# Designing a minibinder for a retrotransposon gag family protein

The target is a retrotransposon gag family protein.

Target sequence: MEEWIRTFDKLLNAVNCPADQRVSSAVYYLTKAADNWWSTAGPDLLQNPDFGWEEFKEELRGQFYTERIKGIKCEEFLRLKQKGATVQDYYDQYVELMRFAQDIVPDEASKARRFVRGLDWNVRGAIAPFMCTTLKEAYDRAS

Starting binder: SNEEKIKEMLYRLVIAVQALIFEYEMEKYRGPDVDKTREEIDTHRKELKDLKKQVDEDDKKRREVIDELLSKLDKLEKEL

Every structure and binding outcome here is computed, not measured.

## Candidate 1

Binder V14 sits against target F8, L11, L12 and V15, while binder E23, also in helix 1, hydrogen-bonds to target T31. What do V14I and E23F do?

Result: Computed binding goes down from the starting design, which remains the reference. Isoleucine keeps valine's partners; phenylalanine meets target L30 and D35. The lost hydrogen bond may matter, but neither mutation is tested alone.

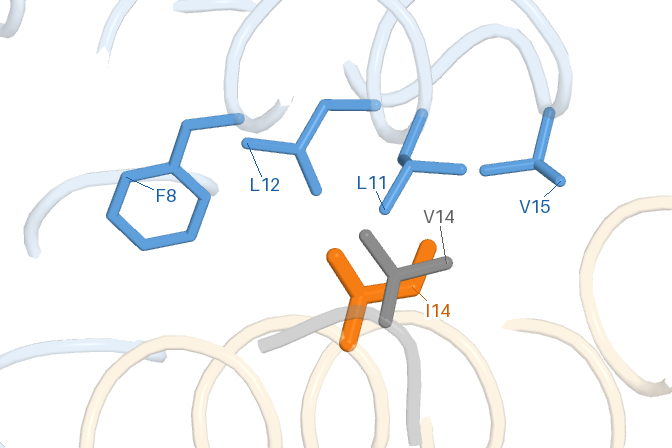
V14I beside target F8, L11, L12 and V15, with the old side chain gray, the new orange and the target blue. Only one of the repeated predictions is pictured each time, with dashes for its possible hydrogen bonds; the discussion ignores those that don't recur across predictions.

## Candidate 2

In helix 1, binder Q18 touches target W4 and F8, and binder A19 touches target Y29. How do Q18M and A19F fare?

Result: The pair is favored by the calculation and enters the reference. Methionine keeps a backbone hydrogen bond to target W4 and adds target T7 and L11. Phenylalanine reaches target W4, F8, A26, Y29, L30 and L60. Together they probably bury more hydrophobic surface.

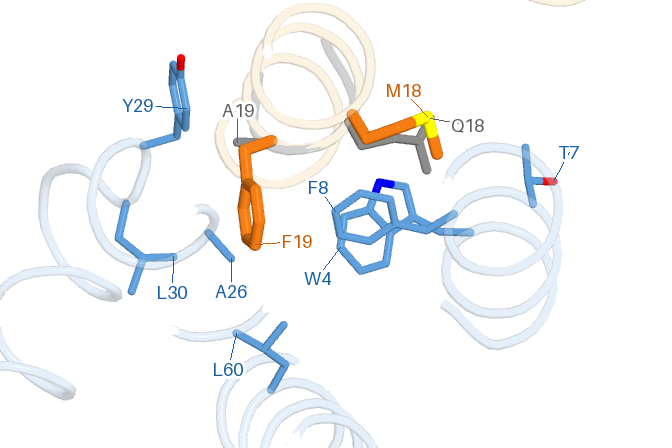
Q18M and A19F among target W4, F8, Y29 and L60.

## Candidate 3

Binder loop residue D33 grazes target K32, and E68 in helix 3 forms a salt bridge with target K10. What follows from D33R and E68D?

Result: Computed binding holds level, so the reference stays. Arginine remains peripheral, and the shorter aspartate loses the bridge, which seems dispensable.

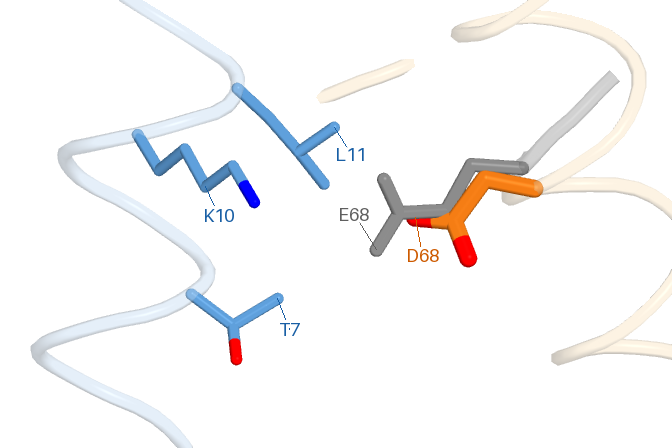
E68D near target T7, K10 and L11.

## Candidate 4

Binder E27, in helix 1, forms a salt bridge with target K32. Does reversing its charge with E27R matter?

Result: The calculation has no clear preference, and the reference stands. Arginine finds no lasting partner, suggesting this bridge also contributes little.

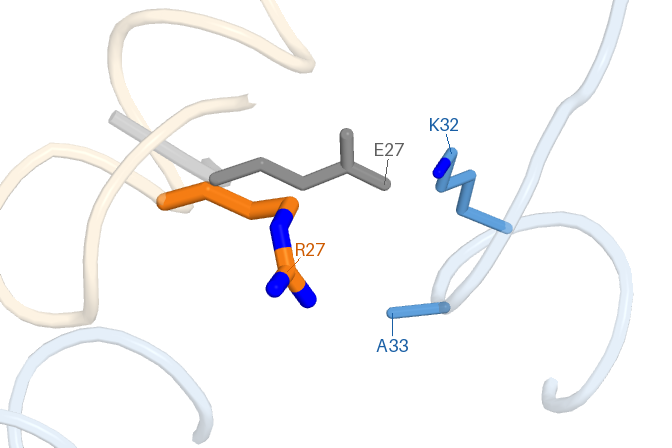
E27R near target K32 and A33.

## Candidate 5

On helix 1, binder Y11 touches target V15 and C17 and hydrogen-bonds to target Q21; binder A16 meets target Y29. What about Y11F with A16S?

Result: Predicted binding is similar, and neither is kept. Phenylalanine lies against target L12, C17, S25 and Y29 without the hydrogen bond, while serine makes no stable contact. Gains and losses may cancel.

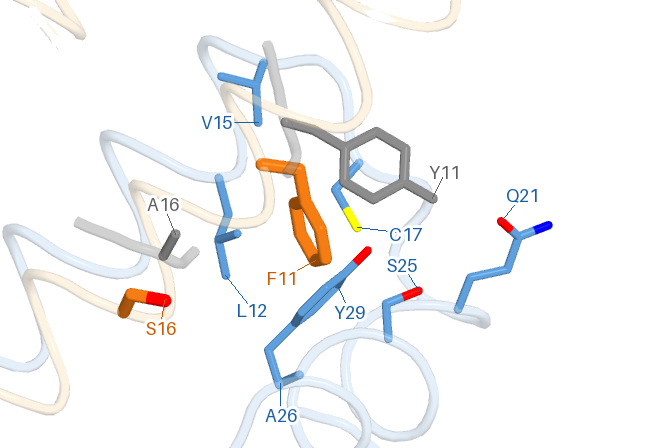
Y11F and A16S with target C17, Q21, S25 and Y29.

## Candidate 6

Binder F19 nestles among target W4, F8, A26, Y29, L30 and L60, while nearby binder I21 skims target W4. How do F19H and I21Y compare?

Result: This candidate is predicted to bind more weakly and is dropped. Tyrosine rests against target W4 and F8. Histidine hydrogen-bonds to the target backbone at S25 and A26 but gives up much of the hydrophobic pocket, a plausible cost.

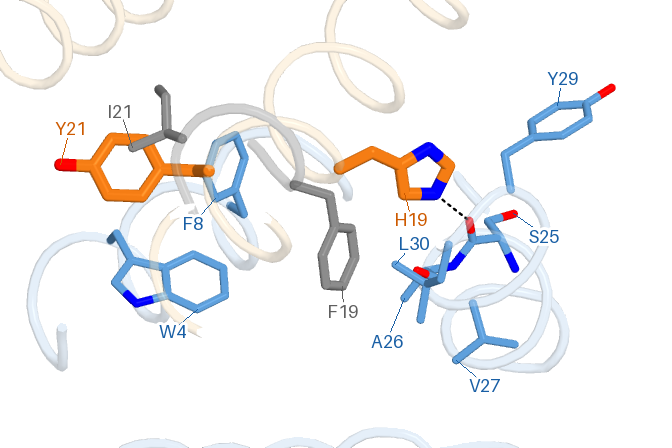
F19H and I21Y with target W4, F8, S25 and A26.

## Candidate 7

Binder A16 touches target Y29, and binder loop residue R30 forms a salt bridge with target E67. Do A16G and R30K make a difference?

Result: Computed binding is essentially unchanged, as is the reference. Lysine preserves the charge and bridge and touches target G71. Glycine loses alanine's contact, apparently a minor one.

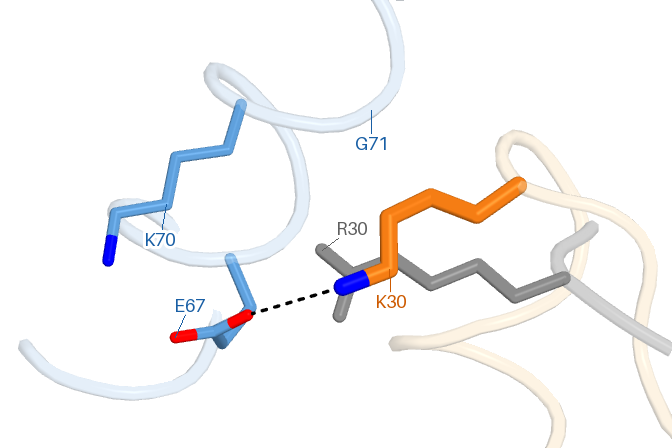
R30K beside target E67, K70 and G71.

## Candidate 8

Binder V14 lies against target F8, L11, L12 and V15, and binder E68 pairs with target K10. What happens with V14S and E68M?

Result: The calculation disfavors the pair, which is discarded. Each new side chain touches only target L11. Since losing the bridge was tolerated earlier, small, polar serine on a hydrophobic patch is the likelier cause.

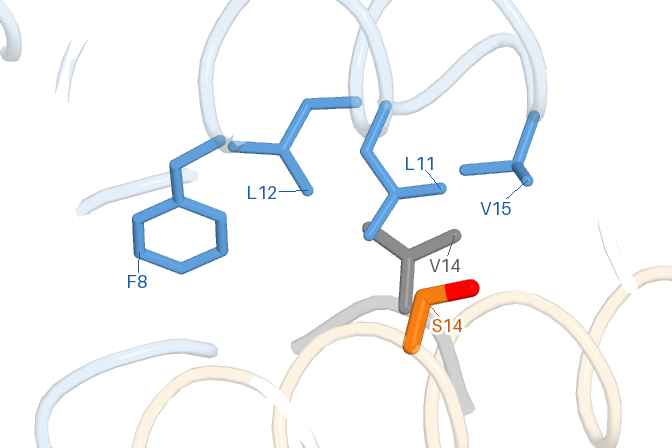
V14S facing target F8, L11, L12 and V15.

## Candidate 9

Binder R12, in helix 1, brushes target Y29; binder K61, in helix 3, touches target A14. Where do R12E and K61I lead?

Result: Predicted binding stays about even, and the reference is retained. Glutamate settles against target Y29 and isoleucine against target A14. Binder E25 gains a salt bridge to target R68, perhaps offset by repulsion between that arginine and binder K28.

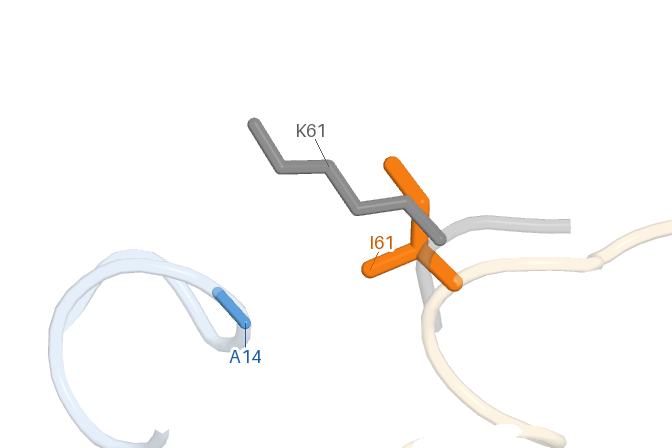
K61I next to target A14.

## Candidate 10

Binder F19 occupies the pocket that includes target W4, F8 and L60. What does F19H do alone?

Result: Computed binding goes down sharply, so phenylalanine stays. Histidine touches target Y29 and L30 and hydrogen-bonds to the backbone of target Y29 and T31, apparently a poor exchange for hydrophobic burial. I21Y may have cushioned this loss in candidate 6.

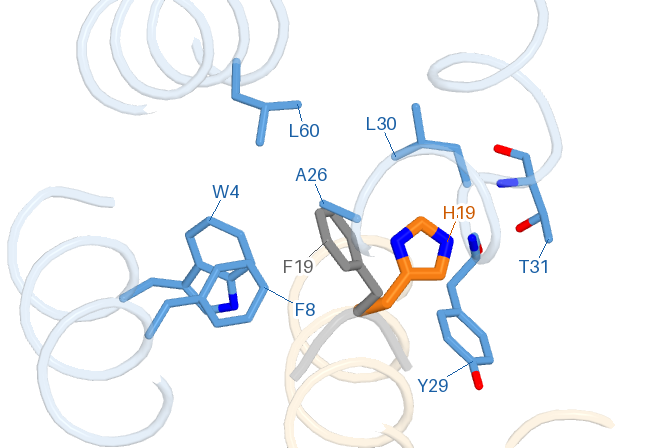
F19H among target W4, F8, Y29, T31 and L60.

## Candidate 11

Binder V14 is surrounded by target F8, L11, L12 and V15. How does V14Y fare?

Result: It is strongly disfavored by the calculation and set aside. The binder can no longer be placed reliably, so new contacts are unknown. Tyrosine may be too bulky here.

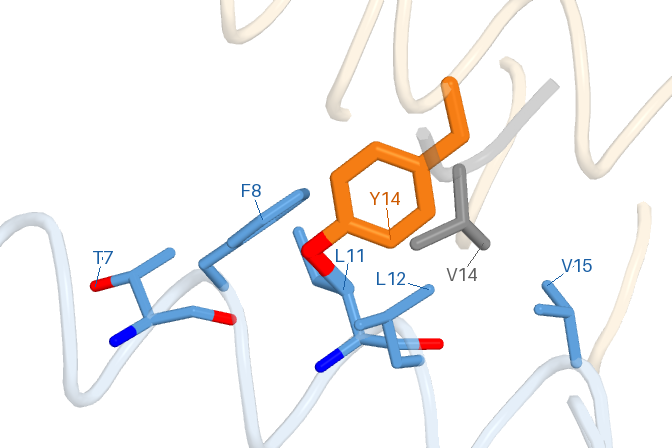
V14Y with target F8, L11, L12 and V15.

## Candidate 12

Binder Y11 contacts target V15, C17 and Q21. What is the effect of Y11W?

Result: The candidate is predicted to bind about as tightly, leaving the reference in place. Tryptophan covers target V15, C17 and P18, possibly balancing the lost hydrogen bond to target Q21.

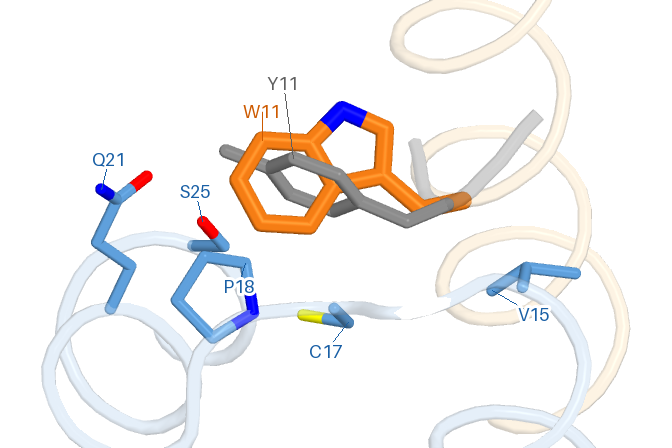
Y11W beside target V15, C17, P18 and Q21.

## Candidate 13

Binder Y11 rests on target V15 and C17 and hydrogen-bonds to target Q21. What is the effect of Y11I?

Result: Computed binding goes up, and Y11I joins the reference. Isoleucine keeps the packing without that bond, while binder K7 gains a hydrogen bond to the backbone of target N16. A compact side chain may let the helix settle better than the aromatic rings do.

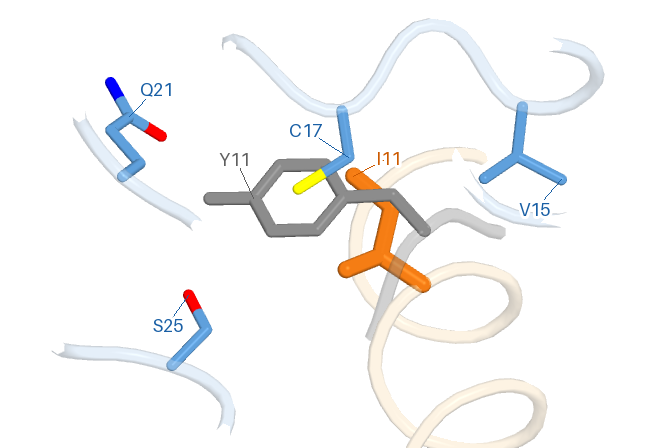
Y11I beside target V15, C17 and Q21.

## Candidate 14

Binder I21 grazes target W4, while binder R30 pairs with target E67 and touches target G71. What do I21L and R30V bring?

Result: The calculation is roughly indifferent, and neither carries forward. Leucine still hardly reaches the target. Valine trades the salt bridge for contact with target G71 and C74, perhaps an even exchange.

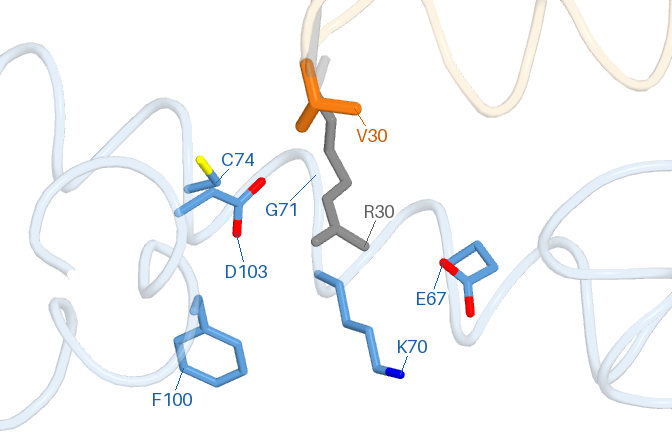
R30V near target E67, G71 and C74.

## Candidate 15

Binder R12 now leans on target Y29. How does R12E behave alone?

Result: Computed binding scarcely moves, and arginine stays. Glutamate only brushes that ring, so neither this contact nor the charge appears important.

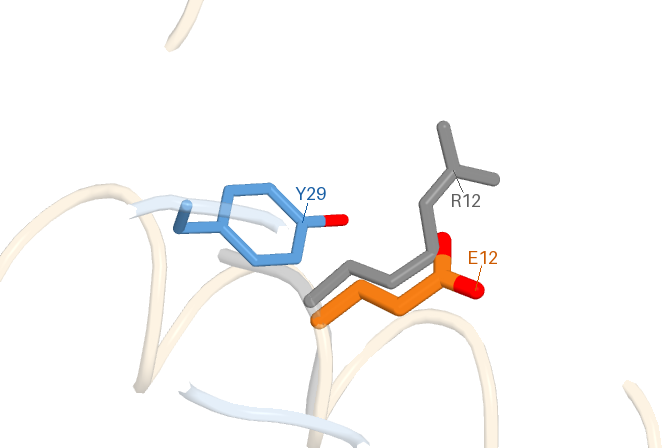
R12E next to target Y29.

## Candidate 16

In helix 1, binder L10 touches target V15, and binder E23 hydrogen-bonds to the backbone of target T31. What comes of L10I and E23D?

Result: Predicted binding is comparable, and the reference holds. Isoleucine keeps target V15; aspartate hydrogen-bonds to target T31 and touches target K32. Both conservative mutations seem to preserve the original roles.

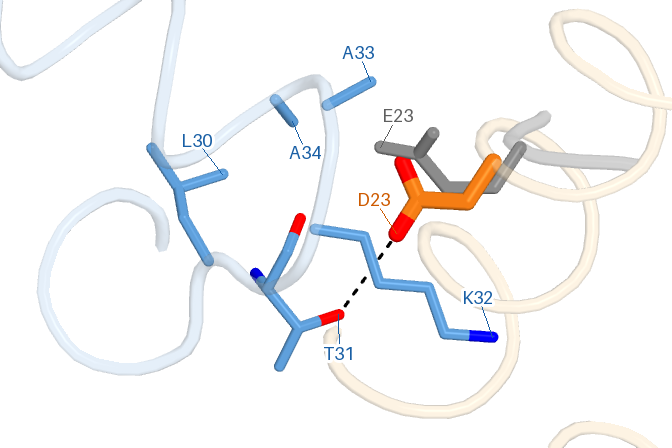
E23D alongside target T31 and K32.

## Candidate 17

Binder F22, in helix 1, contacts target M1, W4, L60 and F64, and binder E23 bonds to target T31. What about F22I with E23Q?

Result: The pair is predicted to bind more weakly and is not kept. Glutamine still hydrogen-bonds to target T31, but isoleucine loses target L60. Reduced hydrophobic reach is a plausible cause, though neither mutation is isolated.

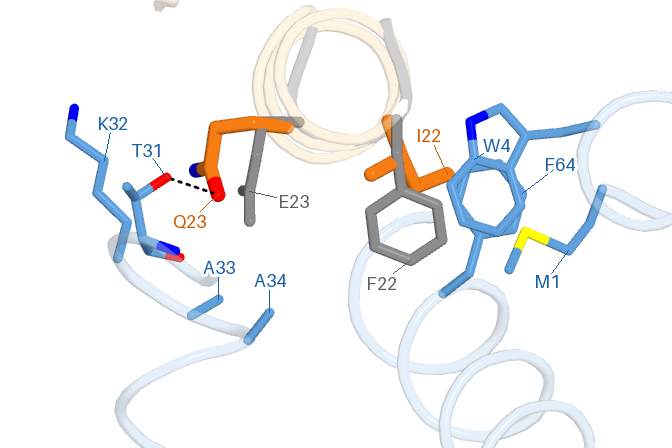
F22I and E23Q with target M1, W4, T31 and F64.

## Candidate 18

Binder E27 pairs with target K32, and the binder's own Y29, in a loop, touches target G71. Do E27Q and Y29L change anything?

Result: Computed binding remains about level, and neither is adopted. Both keep their neighbors, and the lost salt bridge again seems expendable.

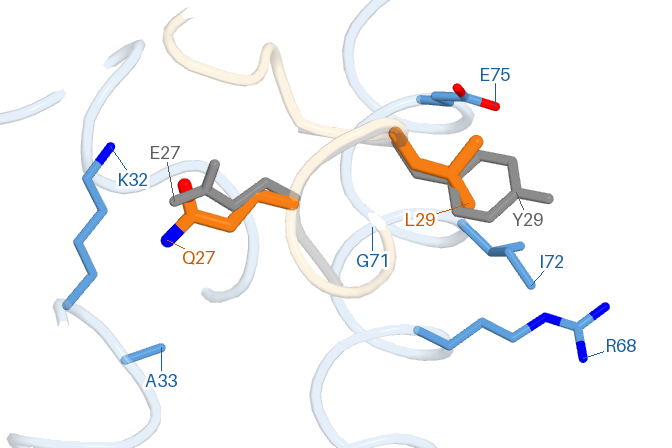
E27Q and Y29L near target K32, R68 and G71.

## What does this target want from a binder?

The best design, candidate 13, carries Y11I, Q18M and A19F and is predicted to bind far more tightly than the start, with a confidently modelled interface.

Final binder: SNEEKIKEMLIRLVIAVMFLIFEYEMEKYRGPDVDKTREEIDTHRKELKDLKKQVDEDDKKRREVIDELLSKLDKLEKEL

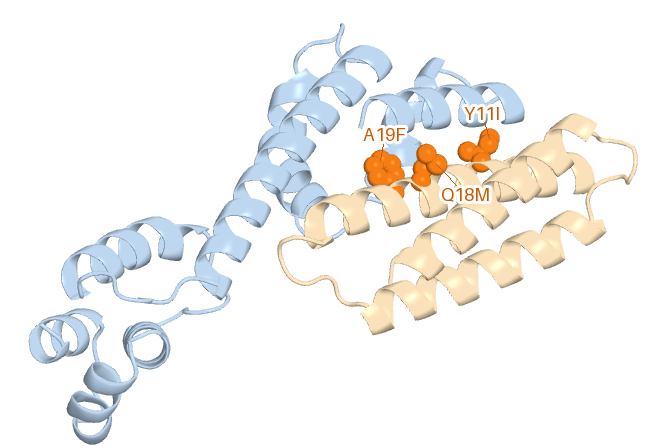
The final complex, with the target pale blue, the binder pale orange and mutated side chains as orange spheres.

The predictions favor a hydrophobic face on binder helix 1, sized to fit. Compact I11 and V14 suit the surface around target V15, with binder I15 alongside. Larger M18, F19 and F22 cover the region around target W4, F8 and L60. A polar residue at binder position 23 that can hydrogen-bond to target T31 looks prudent.

The calculations argue most strongly against tyrosine at binder position 14 and histidine at 19. Paired mutations also cast doubt on serine or isoleucine at 14, isoleucine at 22 and phenylalanine at 23. Peripheral salt bridges from binder positions 27, 30 and 68 appear to add little to computed binding.